# Binding a helical face of a ferritin/DPS domain protein

How do you hold on to a surface where oily and charged side chains lie side by side? The target, a ferritin/DPS protein domain-containing protein, presents helices on which methionine, isoleucine and phenylalanine mingle with lysine, glutamate and asparagine. Covering the former releases water, but covering the latter is costly unless they find new partners.

Every structure and binding outcome here is computed, and none has been measured in an experiment.

The target sequence: MATEFKDEINSNKPAAIFALMLLHEVTNAHLLHWATNSFSKHEALGEFYDSLNDKADAYVEAYMGKYGQLKIDGYPEVYSLPNTDEVAHLEDFSNNVKKVRGMLPQDSELNNLVDEIADLIDGTLYKLRFLK

The starting design, a 94-residue minibinder: SLNLRKFLRQVFEGSDISPEFRKELKGLMEQAKEAIKAGDQKKVQALMKEAADKAKKHNKKLSENFLKIADFAGSGQLMLFPEFLVEELLKVLD

Predicted starting complex, target first:
Amino acid sequence: MATEFKDEINSNKPAAIFALMLLHEVTNAHLLHWATNSFSKHEALGEFYDSLNDKADAYVEAYMGKYGQLKIDGYPEVYSLPNTDEVAHLEDFSNNVKKVRGMLPQDSELNNLVDEIADLIDGTLYKLRFLK
Amino acid sequence: SLNLRKFLRQVFEGSDISPEFRKELKGLMEQAKEAIKAGDQKKVQALMKEAADKAKKHNKKLSENFLKIADFAGSGQLMLFPEFLVEELLKVLD
Repeated sequence: MATEFKDEINSNKPAAIFALMLLHEVTNAHLLHWATNSFSKHEALGEFYDSLNDKADAYVEAYMGKYGQLKIDGYPEVYSLPNTDEVAHLEDFSNNVKKVRGMLPQDSELNNLVDEIADLIDGTLYKLRFLK
Repeated sequence: SLNLRKFLRQVFEGSDISPEFRKELKGLMEQAKEAIKAGDQKKVQALMKEAADKAKKHNKKLSENFLKIADFAGSGQLMLFPEFLVEELLKVLD
């Protein structure tokens, strides 16, 4: 057979990268939460990174339940600091989620969890754009 | 999803890939590896686009994969995808 154990490990690589991307965003949103002098943005970002942390955990655990243990044995040596324009930052994150989800398994249960992340982003963008 | 290693082996273990293309691609991937280390997202993106252009007449799916990865290279959050492709491709080209 041409398929090897290494090929199976590599097919799980997109999910491992997605997990790291989500946790990196939790940290970035936390940094923006501290950096803003806007009370409404402070509250919106606080709710956002808390909820994102929970949803990241939910996705990774559901993934591992279906596909086995993820090997997350490294992370980027270079982090991107967040864009201090909070709306632009979350718009970029939203776009990145859209790009990555096409590389993830398309099971309806996993897609529902990604939809919850997308919904969280949209709700947070509403708050950042319109609430004072 | 990307079954990347299997796909790359199928492309490059066939007899139809010219030595000139392999050499050009290896050179581009070595430059991309250095650009990734330097965090130069714009250069990584440009190199992936150049690789896509070079691959176009050799393998359409390979070219499309380079374009997809070029799109990812525009964001620091997604740089692990170009890094993964470059690592796997250099293994196949050696």

Each design makes substitutions in the binder and is compared with the current lead, the best design up to that point.

## The surface around target Lys99 and Met103

Plainly put, does F72S help or harm predicted binding? It harms it. Binder Phe72, in helix 4, lies against target Lys99 and Met103, and with serine there the binder cannot be placed reliably. A small hydroxyl probably cannot replace a ring that covers methionine and the hydrocarbon stem of lysine.

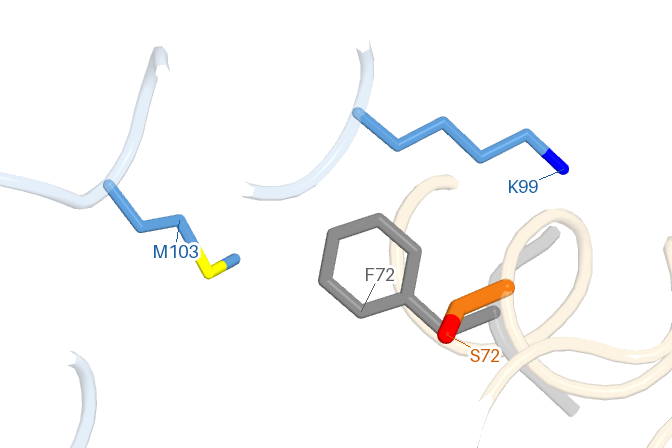
F72S beside target Lys99 and Met103, overlaid on the earlier pose, with the old side chain gray, the new one orange and target residues blue. These views use one predicted model apiece and draw its polar contacts as dashes; some don't hold up in repeat predictions, and the text doesn't count them.

True or false: R22K changes predicted binding very little? True. Position 22, in binder helix 2, makes no lasting target contact as either arginine or lysine, and the charge is conserved. Binder Leu2 loses its packing on target Met103 at no evident cost. The starting design remains the lead.

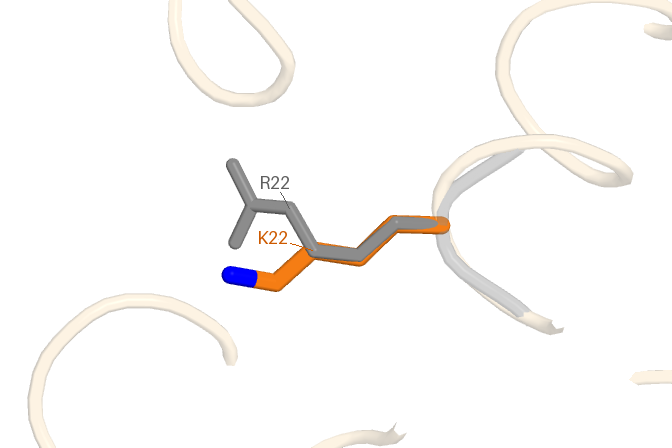
R22K, with no target residue near enough to draw.

Is the predicted effect of S1A with L78H enhancing, neutral or detrimental? Detrimental. Binder Ser1 only grazes target Leu104, whereas Leu78, in helix 5, rests on target Asn96 and Lys99. The variant has no dependable pose. A polar imidazole may fit poorly in the leucine's place, though the two substitutions cannot be separated.

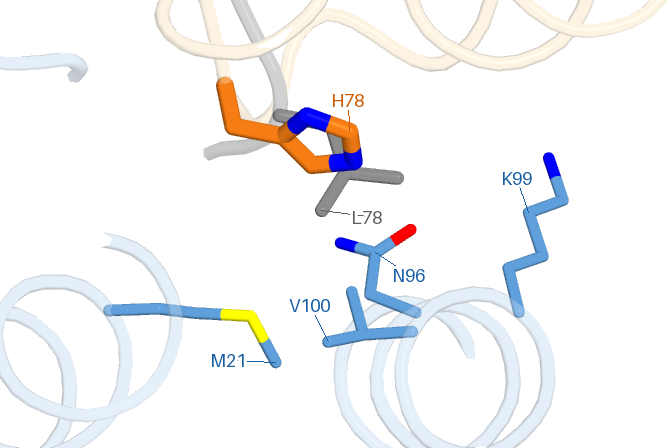
L78H overlaid on the earlier pose, near target Met21, Asn96, Lys99 and Val100.

Should we expect F72R with F81L to bind worse than the current lead? Yes, worse. Binder Phe81, in helix 5, covers target Pro14, Ile17, Val100 and Met103, next to the patch under Phe72. With both rings gone, the placement becomes uncertain. Leucine covers less area, and arginine brings positive charge toward target Lys99; either could contribute.

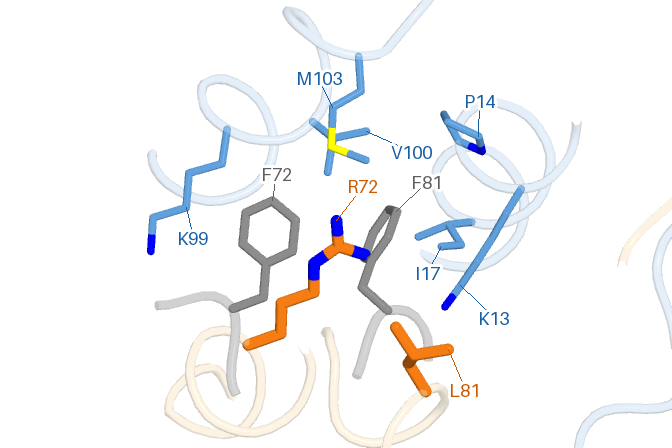
F72R and F81L with target Lys13, Pro14, Ile17, Lys99, Val100 and Met103.

## Binder helices 1 and 5

Is G76K predicted to be deleterious? No, it is strongly advantageous, and this design becomes the current lead. Binder Gly76, early in helix 5, skims target Ser80, and the lysine merely skims target Val78, so direct contact explains little. The pose shifts, however: binder Ser1 hydrogen-bonds to the backbone of target Gly102, and binder Leu8 settles on target Phe5 and Ile9. Lysine favors a helix more than glycine does and may encourage this arrangement.

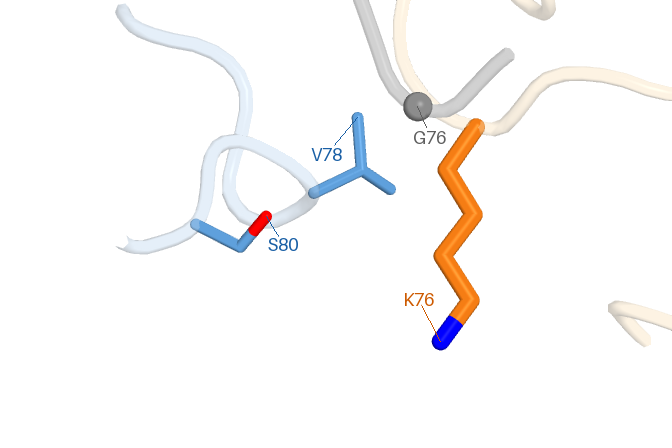
G76K near target Val78 and Ser80.

After F12M and L85G, how does predicted binding compare with the lead's? It is far worse. Binder Phe12, in helix 1, lies on target Ala2, Glu4 and Phe5, and binder Leu85, in helix 5, on target Met103. Neither replacement keeps a steady contact. The pose moves, and binder Leu8 and Arg9 leave target Phe5. Lost nonpolar packing and a glycine-loosened helix are both plausible causes.

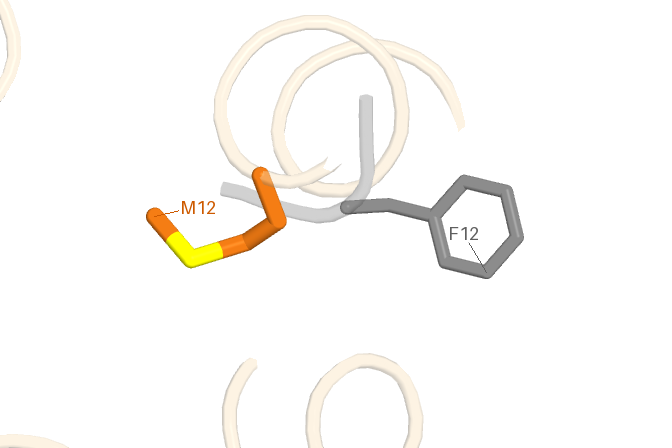
F12M, with no target residue near enough to draw.

Does F84Y help or harm in the prediction? It harms. Binder Phe84, in helix 5, packs against target Lys13, Pro14 and Met103. Tyrosine trades Met103 for Ile17 and hydrogen-bonds to the backbone of target Asn10. Binder Ser75 and Gln77 gain hydrogen bonds too, while Ser1 loses its bond to target Gly102. These contacts do not readily explain the decline: added hydrogen bonds are no guarantee.

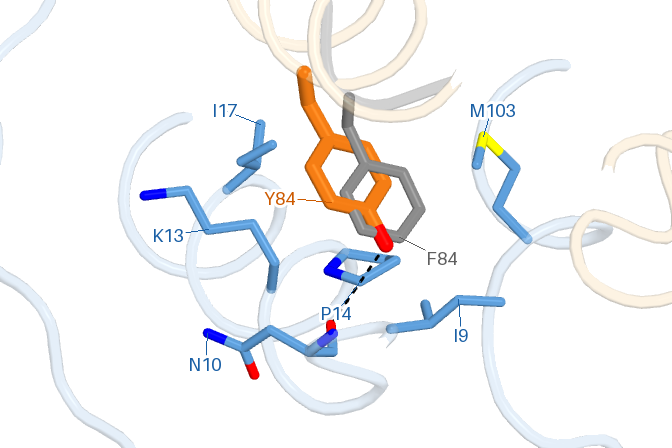
F84Y with target Asn10, Lys13, Pro14, Ile17 and Met103.

True or false: L8I with F81A leaves predicted binding about the same? False; it deteriorates sharply. Binder Ile8 keeps target Phe5 but loses Ile9. Binder Ala81 reaches only target Met103, giving up Pro14, Ile17 and Val100. A methyl group in place of a ring probably leaves a hollow, although the branching of isoleucine may also matter.

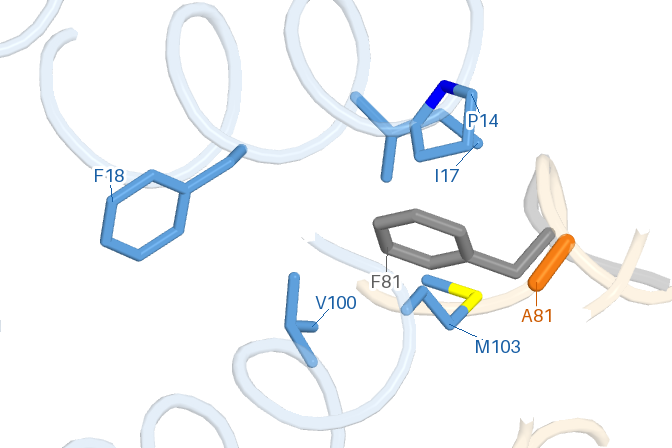
F81A with target Pro14, Ile17, Phe18, Val100 and Met103.

How would you classify S1I with F81R: enhancing, neutral or detrimental? Strongly detrimental, by prediction. In the lead, binder Ser1 hydrogen-bonds to the backbone at target Lys98 and Gly102, and Phe81 sits on its nonpolar patch. No trustworthy pose emerges for the variant. Isoleucine has no hydroxyl to offer, and arginine would put a charge among hydrocarbons.

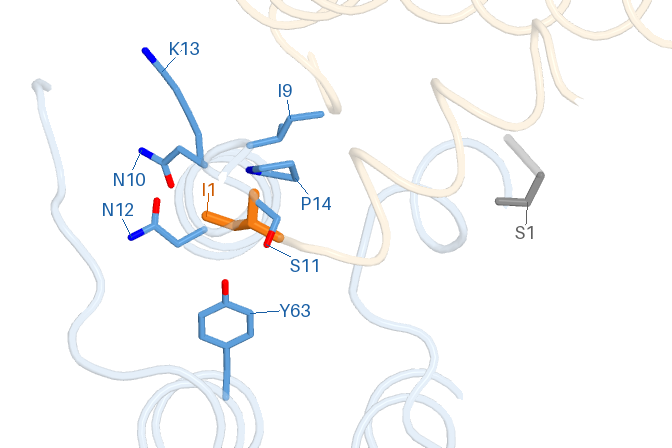
S1I overlaid on the earlier pose, near target Ile9 through Pro14 and Tyr63.

## The binder's amino-terminal region and the surfaces beside it

If we are choosing designs to keep, should we expect L4Q with F84A to bind worse than the lead? Yes, much worse. Binder Leu4, in helix 1, packs on target Met103 and forms a backbone hydrogen bond with Gly102. Both Gln4 and Ala84 end up just brushing target Lys13, and the shifted pose takes binder Leu8 off target Phe5 and Ile9. A new salt bridge from binder Glu88 to target Lys13 apparently cannot repay the lost packing.

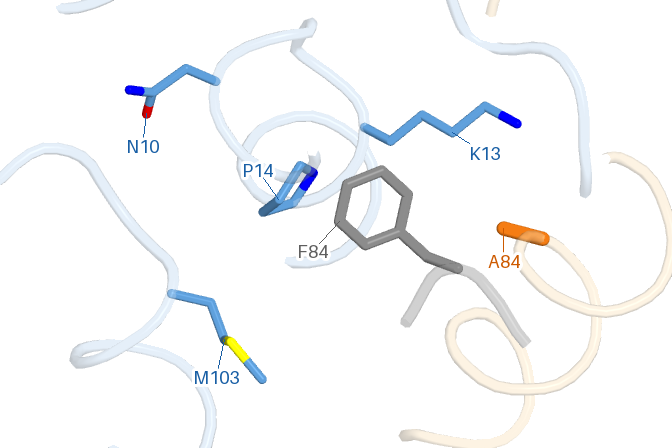
F84A with target Asn10, Lys13, Pro14 and Met103.

Is F81Q with D94N deleterious to predicted binding? Yes, severely. Binder Asp94, the terminal residue, hardly meets target Met1 and Ala2, while Phe81 is central. The variant cannot be positioned with confidence. Suspicion falls on a polar amide facing the nonpolar patch, though this pair does not isolate it.

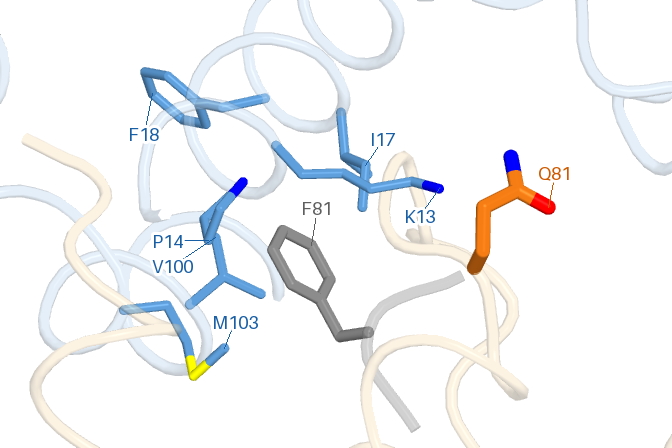
F81Q overlaid on the earlier pose, with target Pro14, Ile17, Phe18, Val100 and Met103.

Following F12Y and L78Q, where does the binder stand against the lead? It is predicted to bind far worse. Binder Tyr12 still packs on target Glu4 and Phe5, loses Ala2, and adds hydrogen bonds to the target backbone from Thr3 to Phe5. Binder Gln78 keeps target Asn96 but loses the contact that leucine makes with Val100. As with histidine, a polar group at 78 may be the trouble, but tyrosine could share the blame.

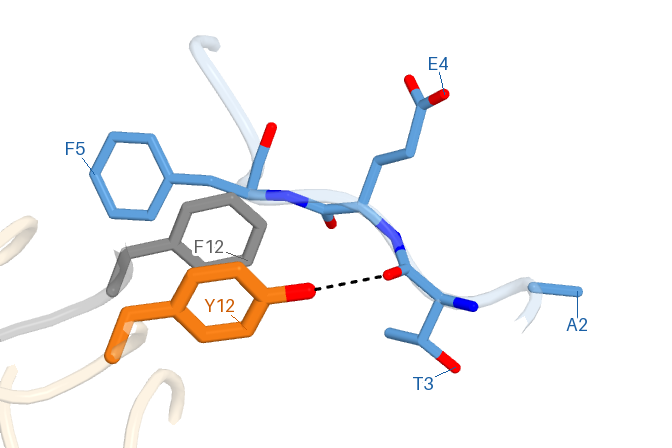
F12Y with target Ala2, Thr3, Glu4 and Phe5.

Does L2G help or harm modelled binding? It harms it greatly. Binder Leu2, in the opening loop, forms a backbone hydrogen bond with target Met103; glycine only grazes target Ser11. The pose changes, and binder Ser1 and Leu8 lose their holds as well. Glycine could form the same backbone bond, so its flexibility or missing side chain presumably unsettles this end.

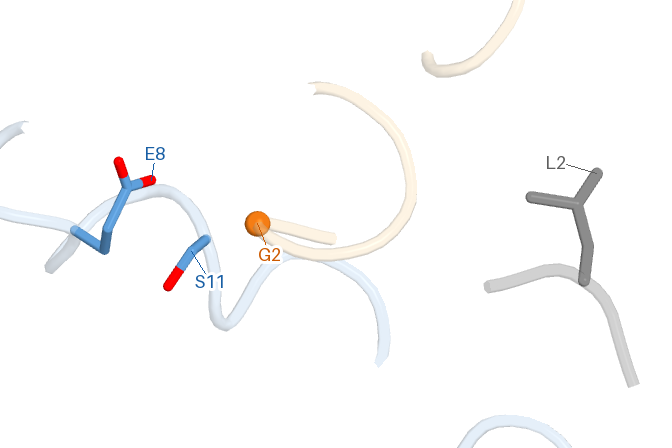
L2G near target Glu8 and Ser11.

True or false: F12A with L85M makes little difference to predicted binding? False; it deteriorates. Binder Ala12 retains target Phe5 but loses Ala2 and Glu4, and binder Met85 scarcely reaches target Met103, where leucine packs. Both replacements are nonpolar, which suggests that size and shape count too.

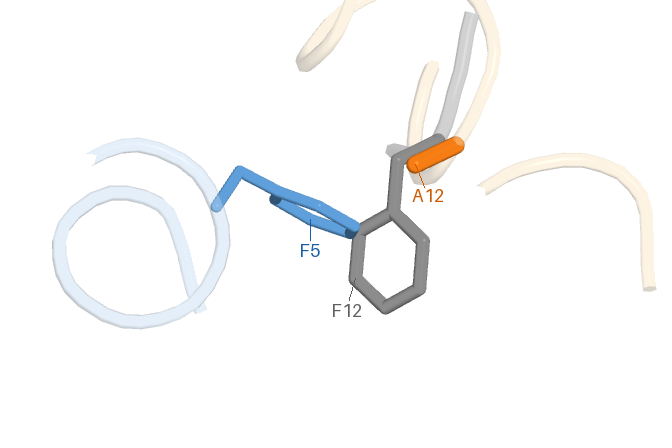
F12A beside target Phe5.

Is G14S predicted to be enhancing, neutral or detrimental? Strongly detrimental. Neither residue at this binder loop position holds a target contact. Yet the pose shifts, taking binder Ser1 off target Gly102 and binder Leu8 off target Phe5 and Ile9. Glycine allows backbone angles that are costly for serine, so the loop may need it to position helix 1.

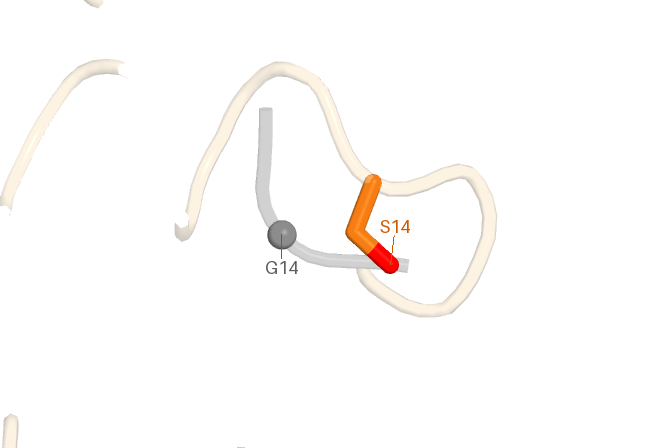
G14S, with no target residue near enough to draw.

## The face toward target Pro14 and Ile17

Should we expect P82V with F84Y to bind worse than the lead? No, it should bind better, and it becomes the current lead, keeping G76K. Binder position 82, in helix 5, has no steady target contact either way, and Tyr84 keeps phenylalanine's contacts with target Lys13, Pro14 and Met103. Binder Gln77 gains target Met21 and Glu25, and Ser1 gains target Lys99, while Phe72 loses target Met103.

Since F84Y alone is predicted to harm the same parent, P82V makes the difference here. Replacing proline restores a backbone NH and may let the helix seat tyrosine better.

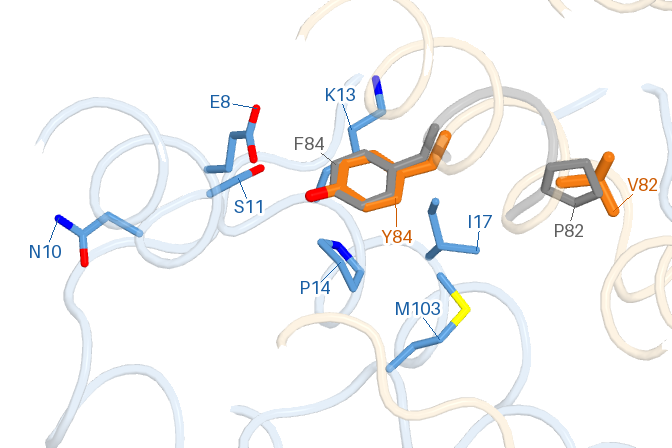
P82V and F84Y with target Asn10, Lys13, Pro14, Ile17 and Met103.

Is L4P with R5Y deleterious in the prediction? No, it is advantageous, and both substitutions are carried into a new lead. Binder Pro4 still packs on target Met103, though the backbone bond to Gly102 goes. Binder Tyr5 lies on target Phe5 and Lys6, where arginine lay on Ile9. Binder Phe72 regains target Met103, Leu78 reaches target Met21, and Tyr84 bonds to the backbone of target Asn10. Proline is often comfortable near the start of a helix, and tyrosine offers aromatic packing, but neither can claim the credit alone.

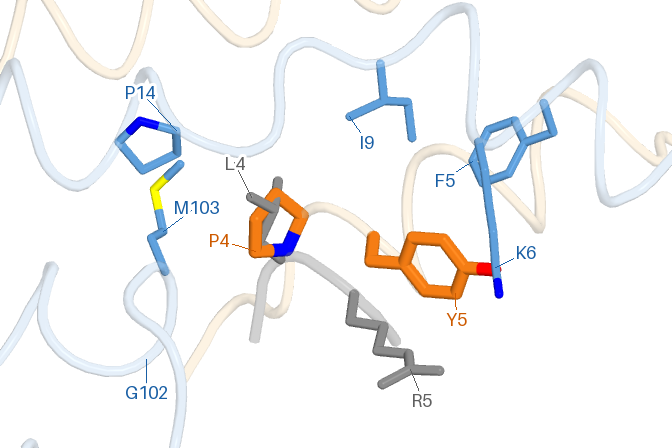
L4P and R5Y with target Phe5, Lys6, Ile9, Gly102 and Met103.

After D71S and F81V, how does predicted binding compare? It is far worse. Binder Asp71, in helix 4, forms a salt bridge with target Lys99, which serine hardly touches. Binder Phe81 now covers target Phe18 as well, whereas valine keeps only Met103. Neighboring binder residues 72, 77 and 78 also lose contacts. Both the missing charge and the smaller side chain may contribute.

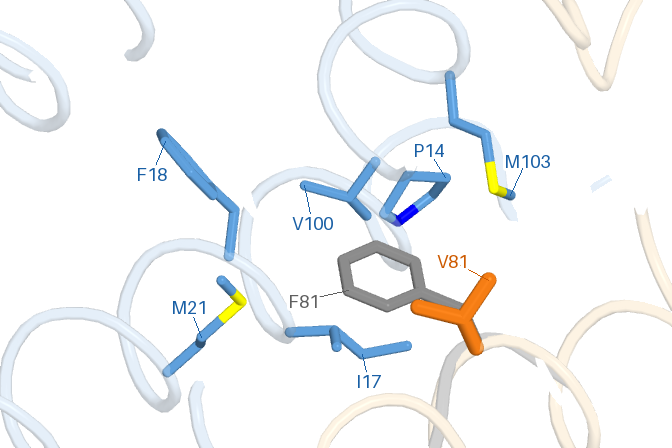
F81V with target Pro14, Ile17, Phe18, Met21, Val100 and Met103.

Does F81K help or harm predicted binding? It harms it greatly. Binder Lys81 still lies along target Ile17, Val100 and Met103 but loses Pro14 and Phe18, and binder Phe72 slips off target Val100. This single substitution isolates position 81: a slim, charged chain seems a poor stand-in for a broad nonpolar ring.

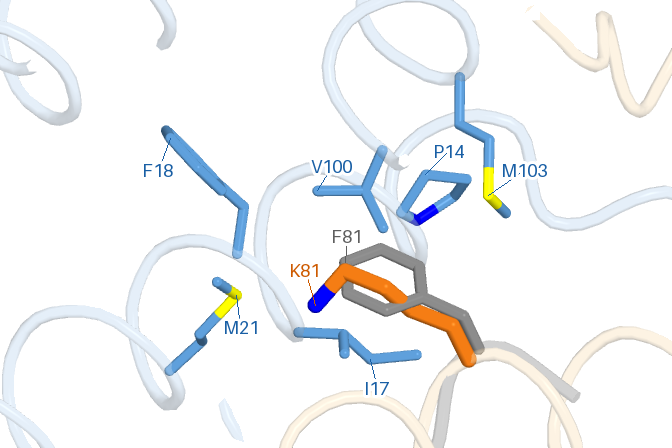
F81K with target Pro14, Ile17, Phe18, Met21, Val100 and Met103.

## What this target wants

The best design overall carries L4P, R5Y, G76K, P82V and F84Y. It is predicted to bind far better than the starting design, with a confidently modelled interface.

Its sequence: SLNPYKFLRQVFEGSDISPEFRKELKGLMEQAKEAIKAGDQKKVQALMKEAADKAKKHNKKLSENFLKIADFAGSKQLMLFVEYLVEELLKVLD

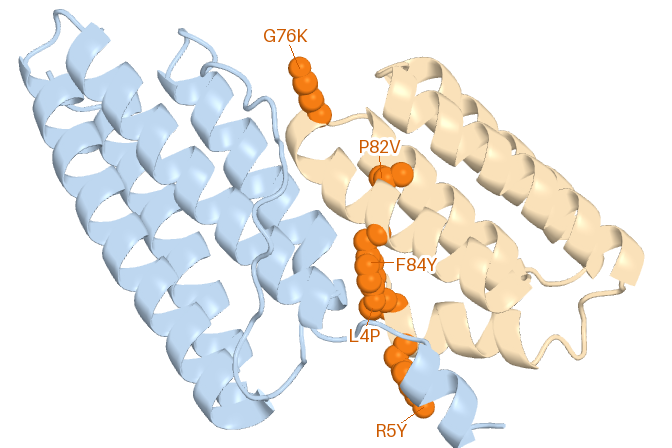
The final complex, with the target pale blue, the binder pale orange and side chains that differ from the start shown as orange spheres.

The predictions favor a nonpolar center. Binder Phe81 covers target Pro14, Ile17, Phe18, Val100 and Met103, with Phe72 and the leucines at 78 and 85 alongside. Tyrosine at 84 is favored in company with Val82. At the rim, binder Asp71 pairs with target Lys99, Ser75 with target Asn96, and Gln77 with target Glu25 and Asn96.

They also favor a second foothold. Binder Tyr5, Leu8, Arg9 and Phe12 gather around target Phe5, while binder Ser1, Leu2 and Pro4 hold target Gly102 and Met103. Lys76 and Gly14 in the binder appear to support this pose with little or no contact of their own.

The predictions argue against small, polar or charged replacements in the center, against glycine at binder position 2, and against buying hydrogen bonds or salt bridges at the price of nonpolar packing.